Redesigning a nanobody against a PRC-barrel protein

The target is a PRC-barrel domain-containing protein from Actinomycetes, possibly just one domain of it: MSYLMELWDYRPDVYDRGQSLDLVGYHVQATDGKIGSVDEATYEVGESYIIVDTGPWIFGKKVMLPAQVITSIDPQERYVHVARTKAEIKDSPEFDEARFKEPEYRASLGDYYGRFPR

The starting nanobody, numbered sequentially along its chain, is: EVQLLESGGGEVQPGGSLRLSCAASGFTSPIIYDSWYRQAPGKQREWVSVINRNGRIDYAESVKGRFTISRDNAKNTLYLQMSSLRAEDTAVYYCAKWVLGSTGRPKPYWGQGTLVTVKP

Here is the predicted structure of the unmutated complex.
Amino acid sequence: MSYLMELWDYRPDVYDRGQSLDLVGYHVQATDGKIGSVDEATYEVGESYIIVDTGPWIFGKKVMLPAQVITSIDPQERYVHVARTKAEIKDSPEFDEARFKEPEYRASLGDYYGRFPR
Amino acid sequence: EVQLLESGGGEVQPGGSLRLSCAASGFTSPIIYDSWYRQAPGKQREWVSVINRNGRIDYAESVKGRFTISRDNAKNTLYLQMSSLRAEDTAVYYCAKWVLGSTGRPKPYWGQGTLVTVKP
């Protein structure tokens, strides 16, 4: 099992794939502030990520986060906490609605986030 | 050695259909993406479709509803069924199979390409 494969999986103690929890609409919190809300989320083994609508933070932009960067989910308050700063997320490969499904984008994003400590 | 060989290209009239095949051999690592790309004259290669390791299928918007990707694991062959073909579908079509490289980064292997021409 490679480091990049673990990157695209939810941490086992953070998300139980059997519970069918839907993260769309949850608030997303970086280590140093709010970054937006979940626009889309996936739950497949080895293919899990969230897409965050950044609202006014990066106006008109969305970002993709691999599922492994999520450190906690609070269903009661509807929060998702991630283990990256706002600056780190802002510097990630640019999300493009027309191109994010391409294997190349997934590879570049994995390369970017894979260089951070778990 | 990894080998990918596309076939099934040719000339077709608008509205016609073609089925492309990609025969694969020599892979020692699990495939994480089975994909098709295309390159029209004078343009950059663009992604067309993918099957991920869990069987989820995605298409580029320009081909969605007209193209169907599939694979036959027993024959080690990837397919692209193209229907309702248009002049803008004229291109060299490439299969690409992605595996994990030594660092865990997805790495593509490419076929030679097969030409599809949609004549007016």
């Amino acid at each position: 099992m490679s480091y990049l494969m673990e990157l695209w999986d939810y941490r086992p103690d953070v998300y139980d794939r059997g519970q069918s929890l839907d993260l769309v609409g949850y608030h997303v919190q970086a280590t140093d502030g709010k970054i937006g809300s979940v626009d889309e989320a996936t739950y497949e083994v080895g293919e899990s990520y969230i897409i965050v609508d950044t609202g006014p933070w990066i106006f008109g932009k969305k970002v993709m986060l691999p599922a492994q960067v999520i450190t906690s989910i609070d269903p009661q308050e509807r929060y998702v906490h991630v283990a990256r700063t706002k600056a780190e997320i802002k510097d990630s490969p640019e999300f493009d609605e027309a191109r994010f499904k391409e294997p190349e984008y997934r590879a570049s994003l994995g390369d970017y986030y894979g260089r951070f400590p778990r | 050695e990894v080998q990918l060989l596309e076939s099934g290209g040719g000339e077709v009239q608008p509205g016609g259909s073609l089925r492309l095949s990609c025969a694969a051999s020599g892979f020692t690592s699990p495939i994480i993406y089975d994909s098709w790309y295309r390159q029209a004259p004078g343009k950059q290669r663009e992604w067309v479709s993918v099957i991920n390791r869990n069987g989820r299928i995605d298409y580029a918007e320009s081909v969605k509803g007209r193209f169907t990707i599939s694979r036959d694991n027993a024959k080690n062959t990837l397919y692209l069924q193209m229907s309702s073909l248009r002049a803008e579908d004229t291109a060299v079509y490439y299969c690409a199979k992605w595996v994990l490289g030594s660092t865990g980064r997805p790495k593509p292997y490419w076929g030679q390409g097969t030409l599809v021409t949609v004549k007016p």

Every structure and outcome here is a computer prediction, and nothing has been measured in a lab.

What happens with R53->T and D58->Y in the binder, where R53 in CDR2 grazes target M5, G46 and E47, and framework D58 forms a salt bridge with target K101? Predicted affinity falls sharply, and no reliable binding pose emerges. Losing the salt bridge is a plausible cause, but either change could be responsible. The starting design remains the template, the design on which variants are built.

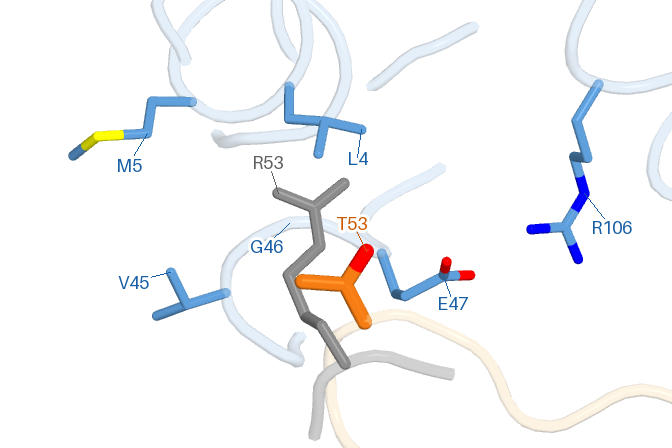
R53->T near target M5, G46 and E47, with the old side chain gray, the new one orange and target residues blue. These views use one predicted model apiece and draw its polar contacts as dashes; the description keeps to bonds found in a majority of the models.

Binder N52 hydrogen-bonds to target E44 and touches E47, while W98 in CDR3 lies against target P103 and E104. How does a variant with N52->R and W98->M fare? It suffers a large fall in predicted affinity, and its placement is uncertain. Arginine may crowd the site, or methionine may cover too little surface.

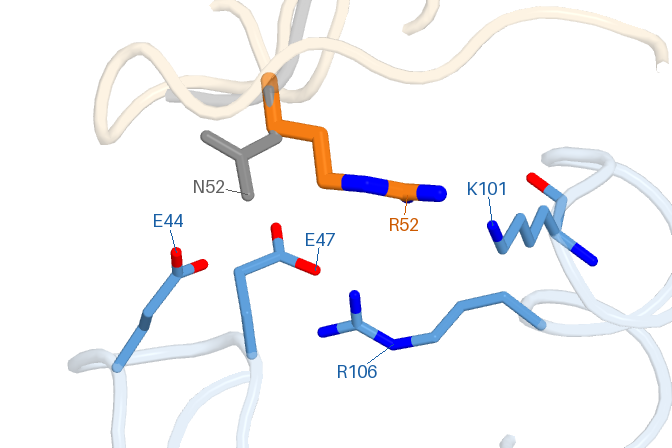
N52->R, overlaid on the template's pose, near target E44, E47, K101 and R106.

Can W98->Y alone, which keeps an aromatic ring, stand in for tryptophan against target P103 and E104? No, predicted affinity falls steeply, leaving no dependable pose. This suggests that the start of this target helix needs the broader double ring.

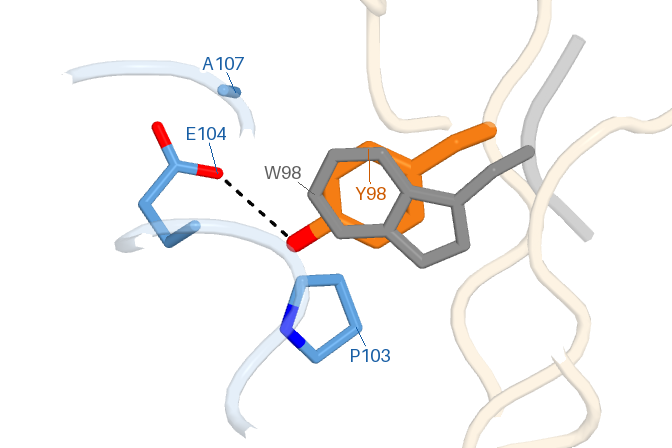
W98->Y beside target P103, E104 and A107.

What about L100->M, at a CDR3 position with no consistent target contact? Predicted affinity falls. The methionine only brushes target M5, and the contacts do not explain the loss.

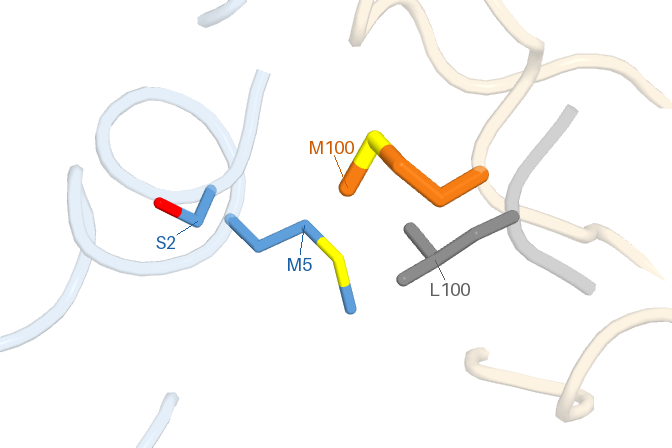
L100->M near target S2 and M5.

Binder R56 forms a salt bridge with target E44, while binder T103 has no regular partner. What do R56->K and T103->W do together? They lower predicted affinity. Lysine still touches E44 but loses the bridge, tryptophan skims target Y3, and binder N52 gains a hydrogen bond to target E47. The cost could come from either change.

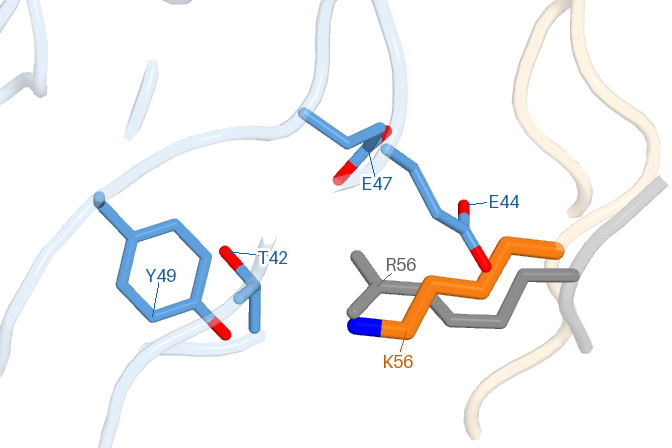
R56->K near target E44 and E47.

How does the binder respond to L100->A and R105->Y, which shorten the loosely placed leucine and replace a CDR3 arginine salt-bridged to target D111? Predicted affinity holds about level, so the template stays. Tyrosine rests against D111, alanine grazes target S2, and binder I32 now meets target M5. The salt bridge seems replaceable, although the two changes could be offsetting each other.

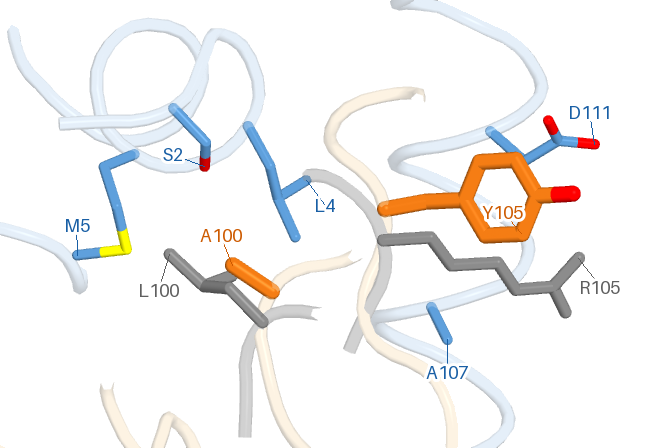
L100->A and R105->Y with target S2, M5 and D111.

Binder N54 hydrogen-bonds to the backbone of target V45. What follows from N54->R together with W98->L, at the contact with target P103 and E104? Predicted affinity plunges, and the complex cannot be modelled with confidence. Losing tryptophan may be enough to explain this, given the tyrosine result, so the effect of N54->R remains unknown.

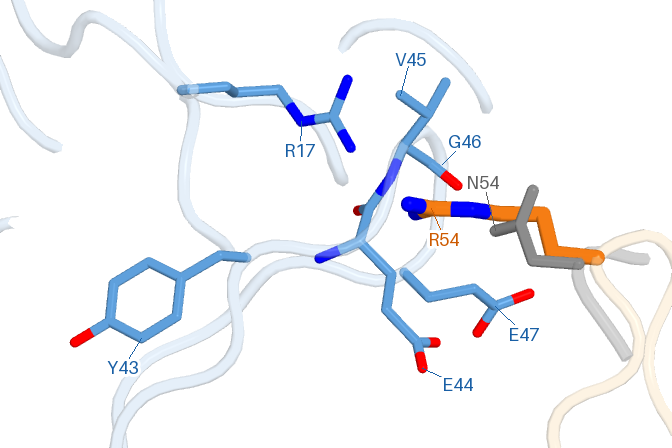
N54->R, overlaid on the template's pose, near target E44, V45 and E47.

What if W98->L comes with R105->W, removing a tryptophan beside target P103 and E104 and adding one where arginine pairs with target D111? Again the fall in predicted affinity is large, with no trustworthy pose. A tryptophan elsewhere in CDR3 apparently does not make up for the one at 98.

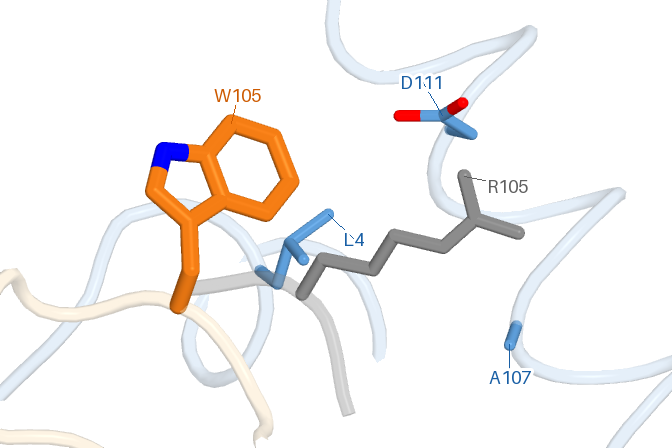
R105->W, overlaid on the template's pose, near target L4, A107 and D111.

Y33 in CDR1 leans on target P103. How does Y33->I, which trades the ring for a branched hydrophobic side chain, compare? Predicted affinity is far lower, and the binder finds no convincing position. Aromatic rings often stack well on proline, and isoleucine probably cannot supply that flat face.

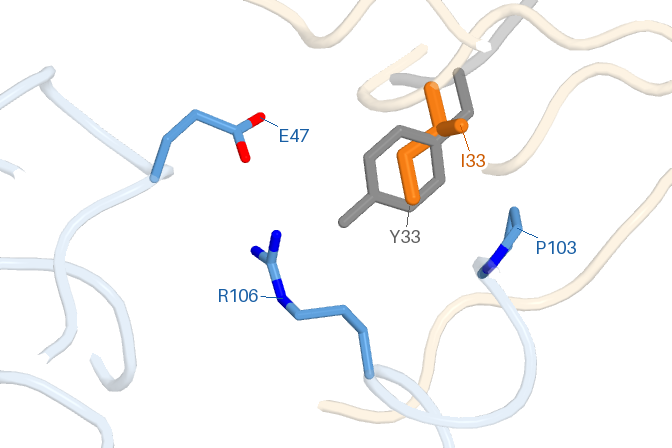
Y33->I near target E47, P103 and R106.

Does T103->S matter, removing a methyl group from a CDR3 residue with no lasting target contact? Predicted affinity is essentially unchanged, and the starting design is still the template. Serine only just reaches target Y3, which fits a position at the fringe of the interface.

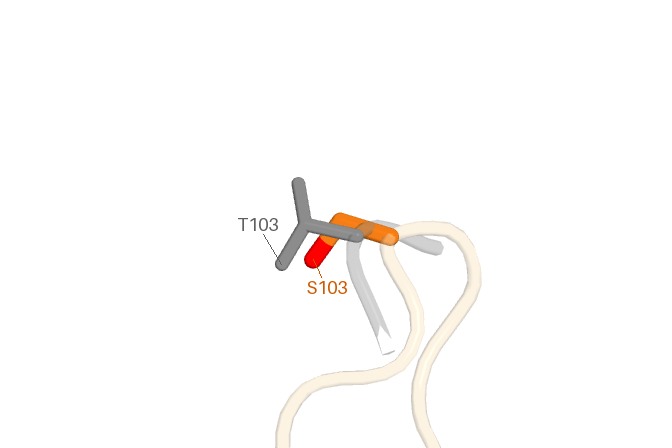
T103->S, with no target residue close enough to be drawn.

I32 in CDR1 has no stable contact, and P106 in CDR3 sits against target L4 and A107. What comes of I32->L with P106->V? Predicted affinity rises, and this variant becomes the template. Leucine settles against target M5, valine keeps the A107 contact, and binder W98 also reaches A107. Binder N52 gains a hydrogen bond to target E47, though binder Y37 loses its hold on target E104 and binder R105 comes near the likewise positive target R115. Better hydrophobic packing may outweigh those costs, but neither change can take the credit alone.

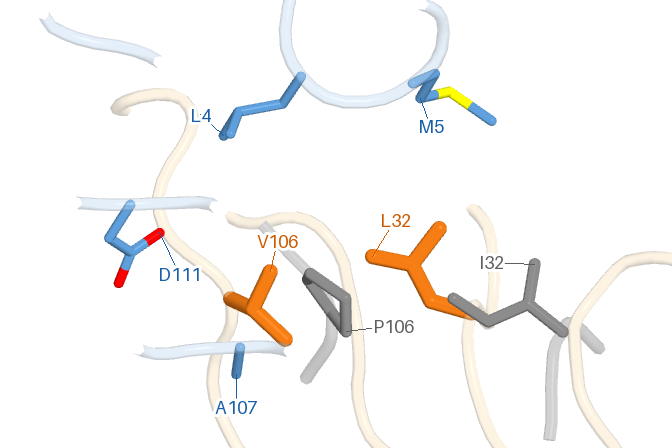
I32->L and P106->V with target L4, M5, A107 and D111.

In this template, binder L100 touches target L4 and M5, and binder R105 pairs with target D111 close to R115. Where do L100->I and R105->Y lead? They raise predicted affinity, and both are carried forward. Isoleucine keeps the same partners, and tyrosine stays against D111 without the salt bridge. Binder P30 gains contact with target M5, and binder V106 with target D111. Relief of charge repulsion may help, but R105->Y was earlier part of a neutral pair, so the isoleucine or the new surroundings may matter too.

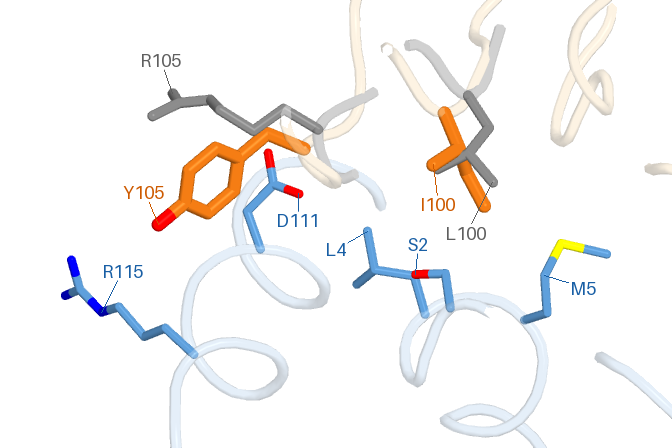
L100->I and R105->Y with target L4, M5, D111 and R115.

Binder R56 now bridges to target E44, touches E47 and lies near the positive K101. What is the effect of R56->N? Predicted affinity goes up, and the template takes on the change. Asparagine keeps only the E47 contact, and binder N52 loses its hydrogen bond to E47. A short, neutral side chain may fit better or avoid repulsion from K101, enough to outweigh a salt bridge.

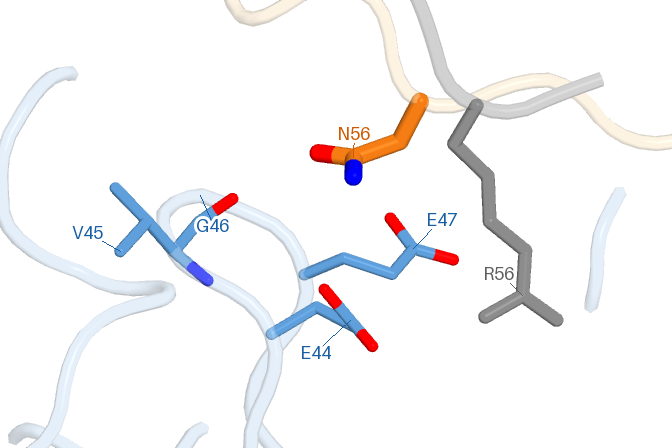
R56->N beside the target stretch from E44 to E47.

Binder R53 rests against target M5 in this template. How does R53->Y play out? It brings a rise in predicted affinity and joins the template. Tyrosine lies against M5 and hydrogen-bonds to its backbone, while binder N54 trades contact with target G46 for contact with V45 and a hydrogen bond to its backbone. Tyrosine probably suits this spot by offering both a ring for the methionine and a polar group for the main chain.

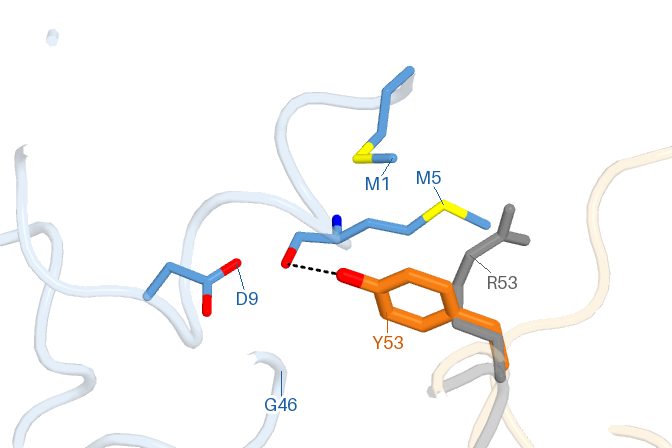
R53->Y near target M1, M5, D9 and G46.

Binder Y33 now touches target R106 as well as P103. What does Y33->D achieve by putting a negative charge near that arginine? Predicted affinity drops heavily, with no credible pose, and the change is discarded. As with isoleucine, the likely problem is the missing ring against P103.

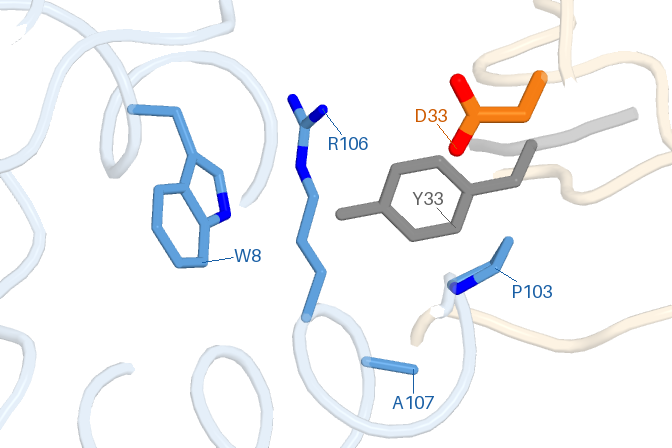
Y33->D near target W8, P103 and R106.

With tyrosine at binder position 53, how does N56->R fare, restoring arginine where asparagine touches target E47? Predicted affinity declines, so the template keeps N56. The salt bridge to target E44 returns and the E47 contact stays, but binder N54 no longer nestles against target V45. The long side chain may disturb how CDR2 sits on this loop.

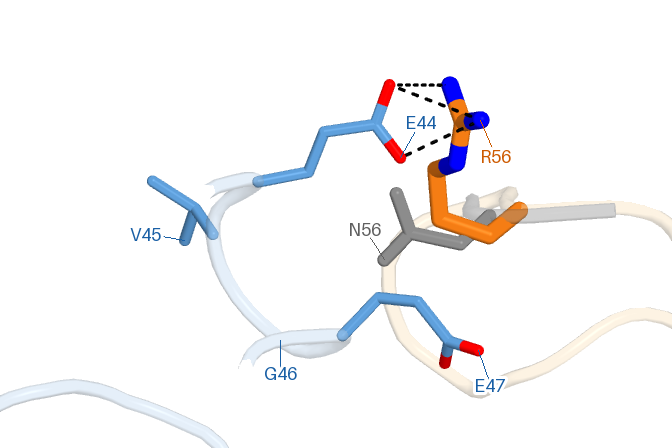
N56->R beside target E44, V45, G46 and E47.

And N56->K, which offers target E47 a different positive side chain in place of asparagine? Here too predicted affinity falls. Lysine touches E47 without a salt bridge, and binder I100 gains contact with target M5. However, binder N52 loses a hydrogen bond to the backbone of target G46, and binder N54 loses its packing against V45. Close fit to this acidic loop seems to count for more than opposite charge.

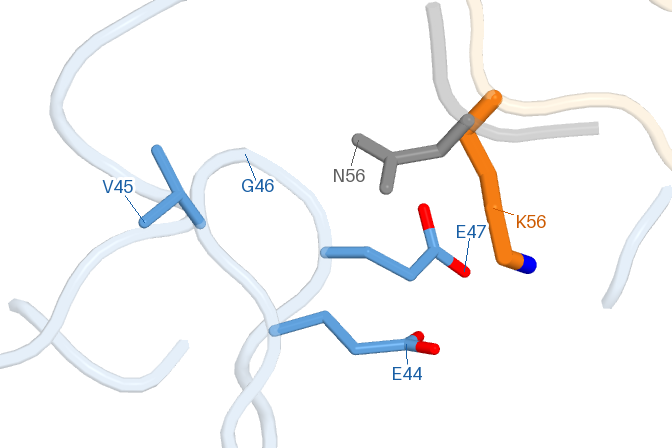
N56->K beside target E44, V45, G46 and E47.

The best design overall carries I32->L, R53->Y, R56->N, L100->I, R105->Y and P106->V. Its predicted affinity is far above that of the start, and its interface is modelled with confidence: EVQLLESGGGEVQPGGSLRLSCAASGFTSPILYDSWYRQAPGKQREWVSVINYNGNIDYAESVKGRFTISRDNAKNTLYLQMSSLRAEDTAVYYCAKWVIGSTGYVKPYWGQGTLVTVKP

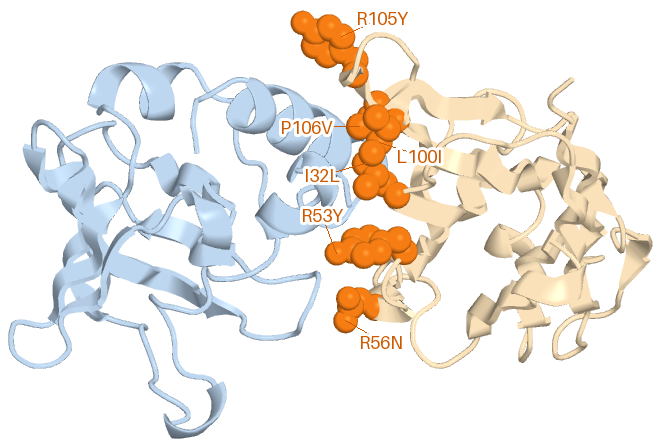
The whole final complex, with the target pale blue, the binder pale orange and the side chains that differ from the start as orange spheres.

The predictions favor a binder that surrounds target P103 with aromatic side chains. Binder Y33 and W98 have the strongest support, since every replacement tried at either position comes with a large loss. Framework Y37, W47 and V50 complete that patch, and binder D58 pairs with target K101, though none of these is tested alone.

Around target L4 and M5, the predictions favor hydrophobic side chains at binder positions 32 and 100, here leucine and isoleucine, and a tyrosine at 53 that also bonds to the backbone. Along the target helix, binder V106 meets A107 and D111, and binder Y105 touches D111 and hydrogen-bonds to R115. Of these five choices, only Y53 shows its benefit as a single change.

Against the target loop from E44 to E47, the predictions favor short, neutral, polar side chains: binder N52 and N54 bond to the backbone, and binder N56 lies against E47. They argue against arginine or lysine at 56, despite the nearby acidic residues, and above all against smaller side chains at 33 and 98.